Researcher: A binder has to displace water from a protein surface where charged and greasy side chains lie close together, and repay that cost with well-matched contacts. Our target is methylmalonyl-CoA epimerase from a Euryarchaeota archaeon, and we start from a 76-residue minibinder.

Target: MNEKNVEIDHIGIATKDIDQSSFFWEKIGFIKDYEDEIVEEQGVKVRYFSSTNKKSSAKIELLEPTGEETPIGKFLSKYGPGIQQLCLKVNNLEELLADLIESGVELIDEVPKIGSHGSKIAFVHPRSTGGVLVELTEY

Starting binder: MKRYRSYIFLSQFKDPDELLEYLKKKYPDVNFSVEPGEMDEEVVVTFEVPKGAYEAAIEIHSTIRDQDSGERYLYR

Modelled complex:
Amino acid sequence: MNEKNVEIDHIGIATKDIDQSSFFWEKIGFIKDYEDEIVEEQGVKVRYFSSTNKKSSAKIELLEPTGEETPIGKFLSKYGPGIQQLCLKVNNLEELLADLIESGVELIDEVPKIGSHGSKIAFVHPRSTGGVLVELTEY
Amino acid sequence: MKRYRSYIFLSQFKDPDELLEYLKKKYPDVNFSVEPGEMDEEVVVTFEVPKGAYEAAIEIHSTIRDQDSGERYLYR
Repeated sequence: MNEKNVEIDHIGIATKDIDQSSFFWEKIGFIKDYEDEIVEEQGVKVRYFSSTNKKSSAKIELLEPTGEETPIGKFLSKYGPGIQQLCLKVNNLEELLADLIESGVELIDEVPKIGSHGSKIAFVHPRSTGGVLVELTEY
Repeated sequence: MKRYRSYIFLSQFKDPDELLEYLKKKYPDVNFSVEPGEMDEEVVVTFEVPKGAYEAAIEIHSTIRDQDSGERYLYR
């Protein structure tokens, strides 16, 4: 393994009311990055917040479902509002996955799934992380 | 041969046997098994490819992940 260059990319938070949930993040100093994004194929509205601190690149990602029968809608029904996932930005995802498997880490994706912009993505099973769904992403 | 596992939540198939038959039809030369996961409606799909056939593993895994409901493992 070359240098481990792991960073928190974002924390995804499922919410029933994106405007109400945004109040806290704005109040403590986060800035909304973009216009809200509607991801039609997933039935979700996404809002990103970034810190104004140049040393901090991690984002808050709020996820509001467009309907009850959507993925996030089902998540909220089963698990309630809260952190849906923690995304870590990594290098050399293929090599990392092989090392994790060899070490006994349980992976949702033992090989990457390719994202729409060519990113490589793999989830770590919550059993191996102390209950947190972790996404590993190489851009 | 190298073995891989994929975790999904079923949405398109009523039970794991239907998923298994779908996968066997699409990849008749690949050895699949489907077992229950720890969570309700979660299943674990195991498949094997020749050692070094990593791109085939990515394709097969992507096909399996396409069957996921997205309710837990939301693709971004």

Modeller: All structures and outcomes here are computed, not measured. Each variant is compared with the parent sequence, the best design so far.

Researcher: Does binding go down after E38D, in a binder loop? The starting design has no reliable placement, so I can't assign E38 any contacts.

Modeller: No, predicted binding stays level. The shorter acid leaves the placement unresolved, and the parent stays.

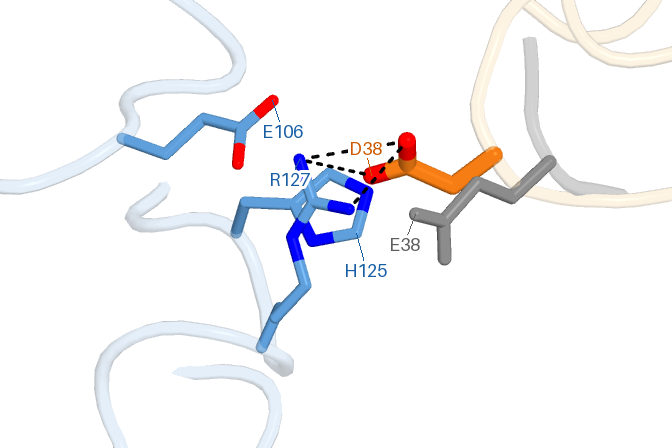
E38D with target E106, H125 and R127; close-ups show the old side chain gray, the new one orange and target residues blue. Each close-up shows one of several predicted models, with close polar atoms joined by dashes; only those that persist from model to model count as bonds in the text.

Researcher: Is Y4L+R65M tighter or looser? These sit in the binder's first strand and second helix, with no known partners.

Modeller: Looser, in the prediction. Without a trustworthy pose, contacts can't say why.

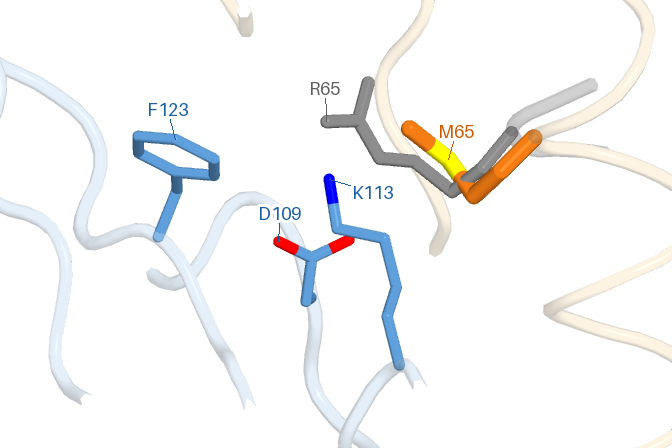
R65M with target D109, K113 and F123.

Researcher: I'm tempted to drop Y73E, which makes an unplaced loop aromatic into an acid. Would I miss a better binder?

Modeller: No, it is predicted to bind about the same, still without a definite pose.

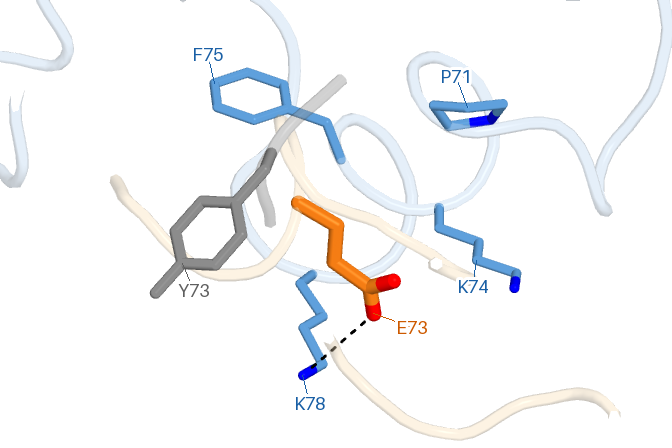
Y73E, the old binder laid onto the new pose, with target P71, K74, F75 and K78.

Researcher: Is R65M+Y75I neutral? Loop residue Y75 has no assigned contacts either.

Modeller: No, it's computed to be detrimental. Both weaker variants so far share R65M, but neither isolates it or docks convincingly.

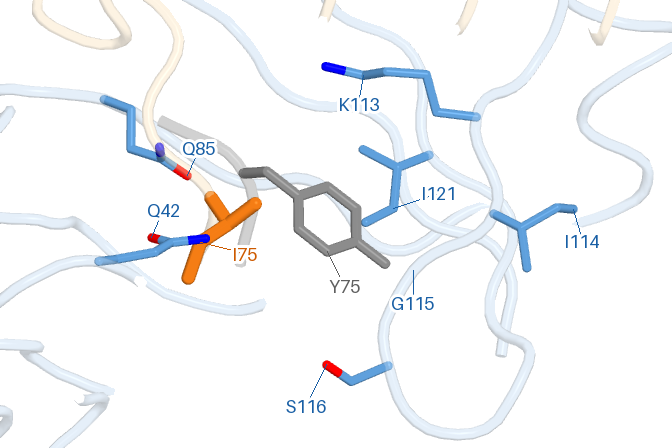
Y75I with target Q42, Q85, K113 and I114.

Researcher: Does binding survive G70L+Y75N, both in that unplaced loop?

Modeller: Predicted binding weakens. The pose remains uncertain, and I can't separate the two mutations.

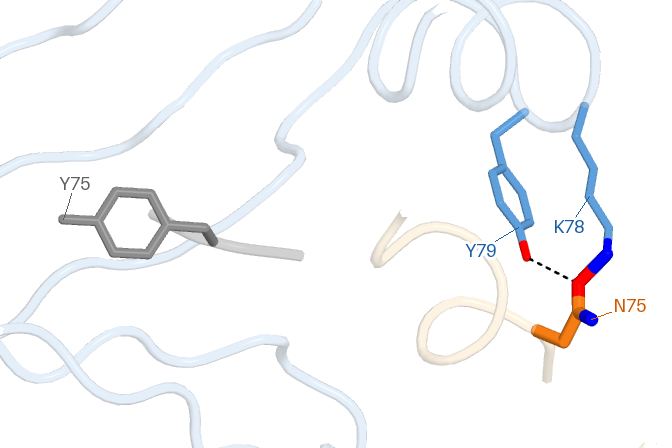
Y75N, the old binder laid onto the new pose, with target K78 and Y79.

Researcher: Say whether Y75Q alone raises binding.

Modeller: It doesn't; modelled binding is flat, and the docking is still unsettled. We keep the starting sequence.

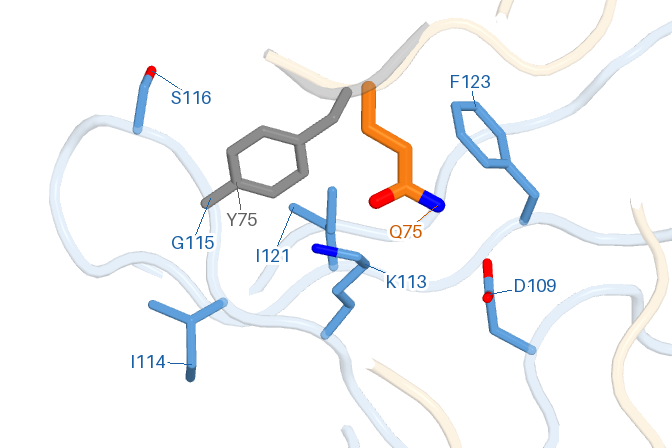
Y75Q with target D109, K113, I114 and F123.

Researcher: Y7K replaces a first-strand tyrosine with no established partner. Does binding go down?

Modeller: No, predicted binding rises greatly, and a credible pose appears. K7 forms a salt bridge with target E106, lies against target I108 and hydrogen-bonds to it backbone to backbone. The charge pair probably helps fix the strand's alignment, despite the positive target R127 nearby. This becomes the parent sequence.

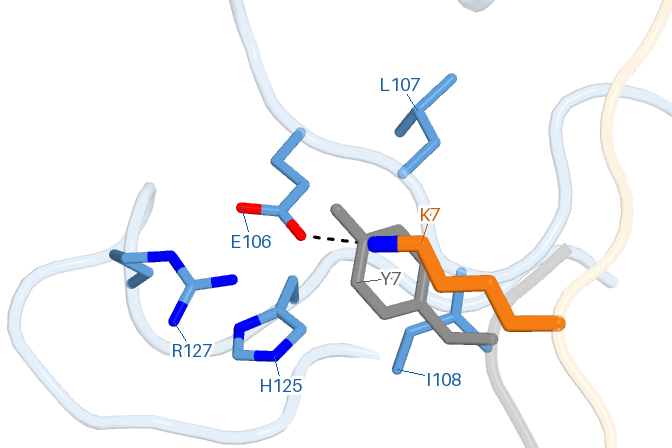
Y7K with target E106, L107, I108, H125 and R127.

Researcher: In the second helix, Y54 rests on target E94, V111 and P112, while R65 pairs with target D109 and touches K113. Is Y54L+R65K tighter or looser?

Modeller: Far looser by prediction, and the defined pose is lost. Leucine may cover less surface, or lysine may not reproduce arginine's reach and hydrogen bonding. Either could be responsible.

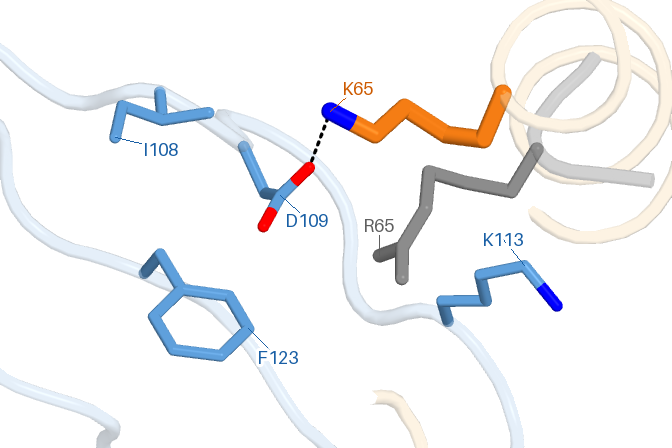
R65K with target I108, D109, K113 and F123.

Researcher: H61, on the same helix, hydrogen-bonds to target D109 and the V111 backbone, and touches P112 and K113. Would dropping H61E mean missing a better binder?

Modeller: No, drop it; predicted binding falls steeply, with no dependable pose. Glutamate probably repels D109, and it can't donate a hydrogen bond when charged.

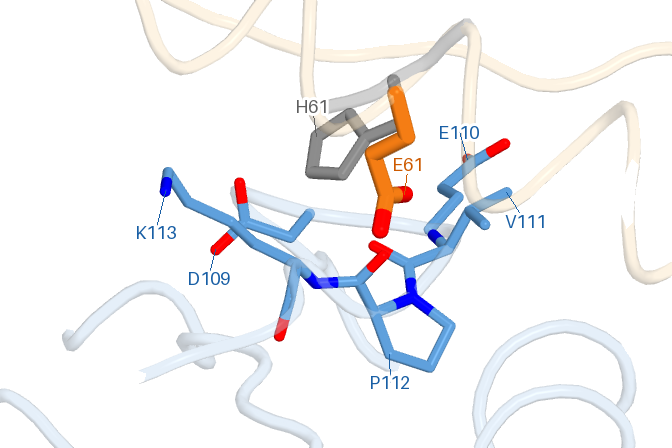
H61E, the variant laid onto the earlier design's pose, with target D109, E110, V111, P112 and K113.

Researcher: Is K7L neutral? The lysine holds target E106 and I108.

Modeller: No, it's predicted to be detrimental. L7 keeps the backbone bond to I108 but loses the salt bridge and the packing. The pose shifts, breaking binder R5's backbone bond with target E110, among other contacts. That suggests the lysine side chain steadies the whole strand.

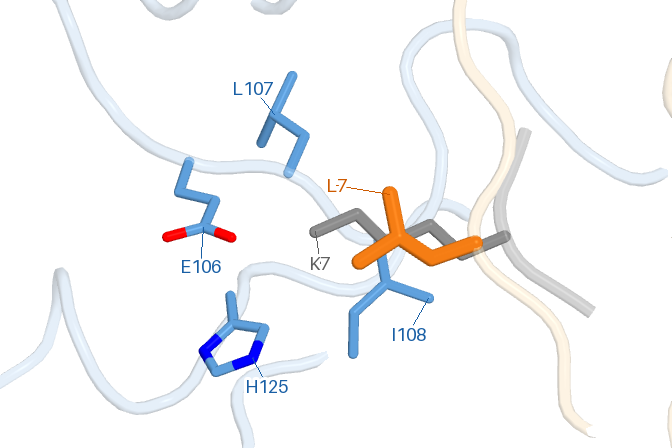
K7L with target E106, L107, I108 and H125.

Researcher: Does binding survive H61N, given the histidine's bonds to target D109 and V111?

Modeller: Yes, and it improves in the model. N61 keeps both and adds one to the target's P112 backbone, so a compact, neutral donor seems to suit this spot. The pose shifts too: binder R5 gains a salt bridge with target E110, while binder D66 and E71 lose theirs with target K113 and K74. H61N is carried forward.

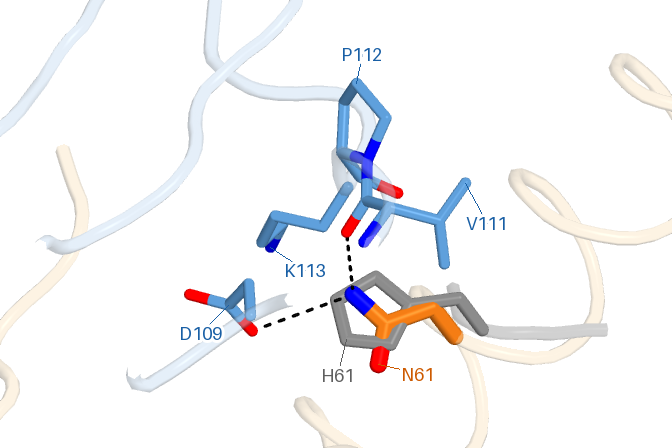
H61N with target D109, V111, P112 and K113.

Researcher: Loop residue R72 hydrogen-bonds through its backbone to target Q84. Say whether R72P raises binding.

Modeller: It does, in the prediction. P72 nestles against K74, F75, K78 and Y79 on a target helix. In the adjusted pose, binder E71 switches from target K78 to K74, and binder Y73 moves from target F123 and L133 to H125. Proline plausibly stiffens the loop while giving the aromatics a nonpolar partner. It joins the parent sequence.

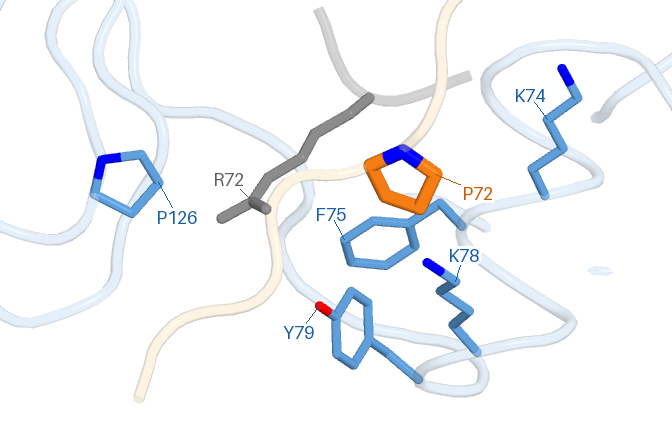
R72P with target K74, F75, K78, Y79 and P126.

Researcher: Helix residue S62 touches target K113 and hydrogen-bonds to the I114 backbone. Does binding go down after S62T?

Modeller: No, computed binding stays level. Threonine keeps a hydroxyl and both contacts, and its methyl apparently adds little. Serine stays.

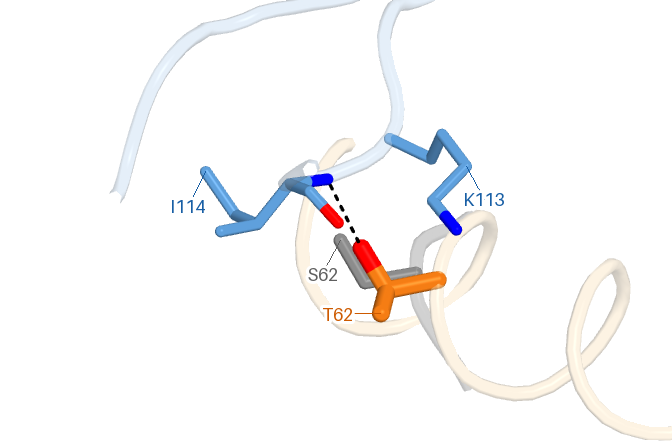
S62T with target K113 and I114.

Researcher: Y4 lies against target E110 and V111. Loop residue L74 touches target Y79 and bonds to it through its own backbone. Is Y4L+L74E tighter or looser?

Modeller: Tighter, as predicted. L4 keeps the same partners, while E74 leaves Y79 for a salt bridge with target K78. An acid suits that lysine-bearing helix and is the likelier contributor, though neither mutation is tested alone. Both are carried forward.

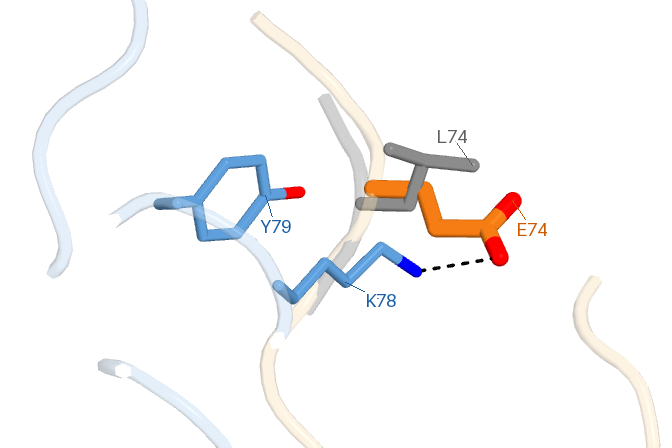
L74E with target K78 and Y79.

Researcher: I'm tempted to drop S62T+R65Q. S62 bonds to the target's I114 backbone, and R65 pairs with D109 beside K113. Would I miss anything?

Modeller: No; expected binding declines sharply, and the pose becomes unreliable. S62T is tolerated alone in an earlier parent, so suspicion falls on R65Q, which removes the charge facing D109.

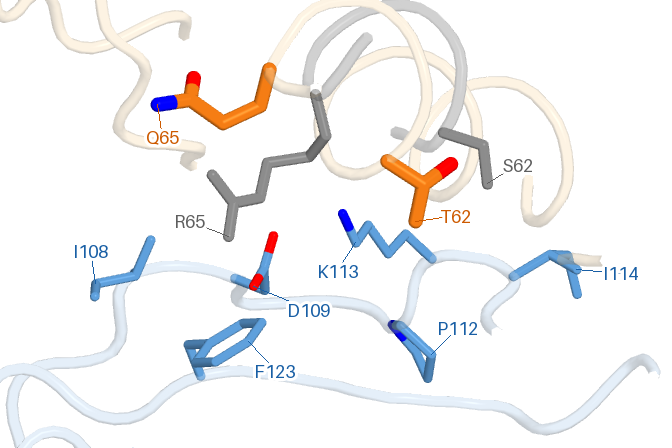
S62T+R65Q, the variant laid onto the earlier design's pose, with target D109, P112, K113 and I114.

Researcher: Is R5K neutral? This strand arginine has backbone hydrogen bonds, packing and a salt bridge with target E110.

Modeller: Yes, neutral in the model. K5 loses the salt bridge but keeps the rest, suggesting that backbone pairing matters more here. Arginine stays.

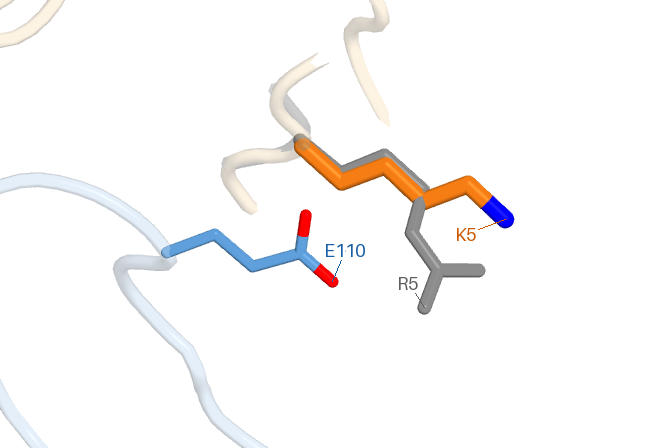
R5K with target E110.

Researcher: Does binding survive K7Y+F47A? K7 holds target E106 and I108, and F47, in the third strand, only grazes target V111.

Modeller: No, predicted binding weakens greatly. Y7 touches more, including target L107 and H125, but trades the E106 salt bridge for a hydrogen bond. A47 makes no lasting contact, and binder Y54 loses target V111. The lost charge fits the earlier results at position 7, although removing phenylalanine could also loosen the binder's core.

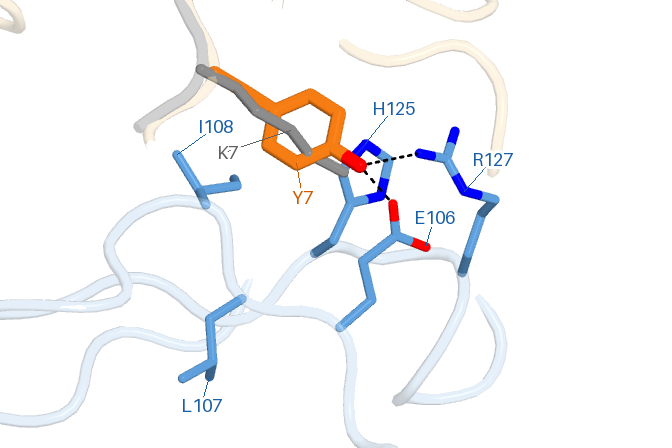
K7Y with target E106, L107, I108, H125 and R127.

Researcher: Which design comes out best?

Modeller: The one carrying Y4L+Y7K+H61N+R72P+L74E. It has a confidently modelled interface and is predicted to bind far better than the start.

Final binder: MKRLRSKIFLSQFKDPDELLEYLKKKYPDVNFSVEPGEMDEEVVVTFEVPKGAYEAAIEINSTIRDQDSGEPYEYR

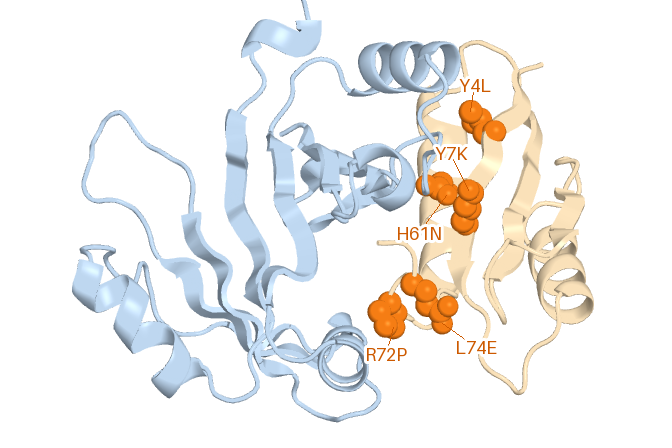
The final complex, with the target pale blue, the binder pale orange and side chains that differ from the start as orange spheres.

Researcher: So what does this target want?

Modeller: The predictions favor a binder that grips the target's E106 to P112 loop with both a strand and a helix. The strand needs backbone pairing at binder positions 5 and 7, with lysine at 7 facing E106. On the helix, they favor a small neutral donor at 61, and serine or threonine at 62. Keeping R65 against target D109 and Y54 over target V111 and P112 looks prudent, though their replacements all come in pairs. Against the target's K74 to Y79 helix, they favor proline at 72 and probably an acid at 74.

Avoid an acid at 61, and avoid trading the charge at 7 for leucine or tyrosine, even when the larger side chain touches more of the target.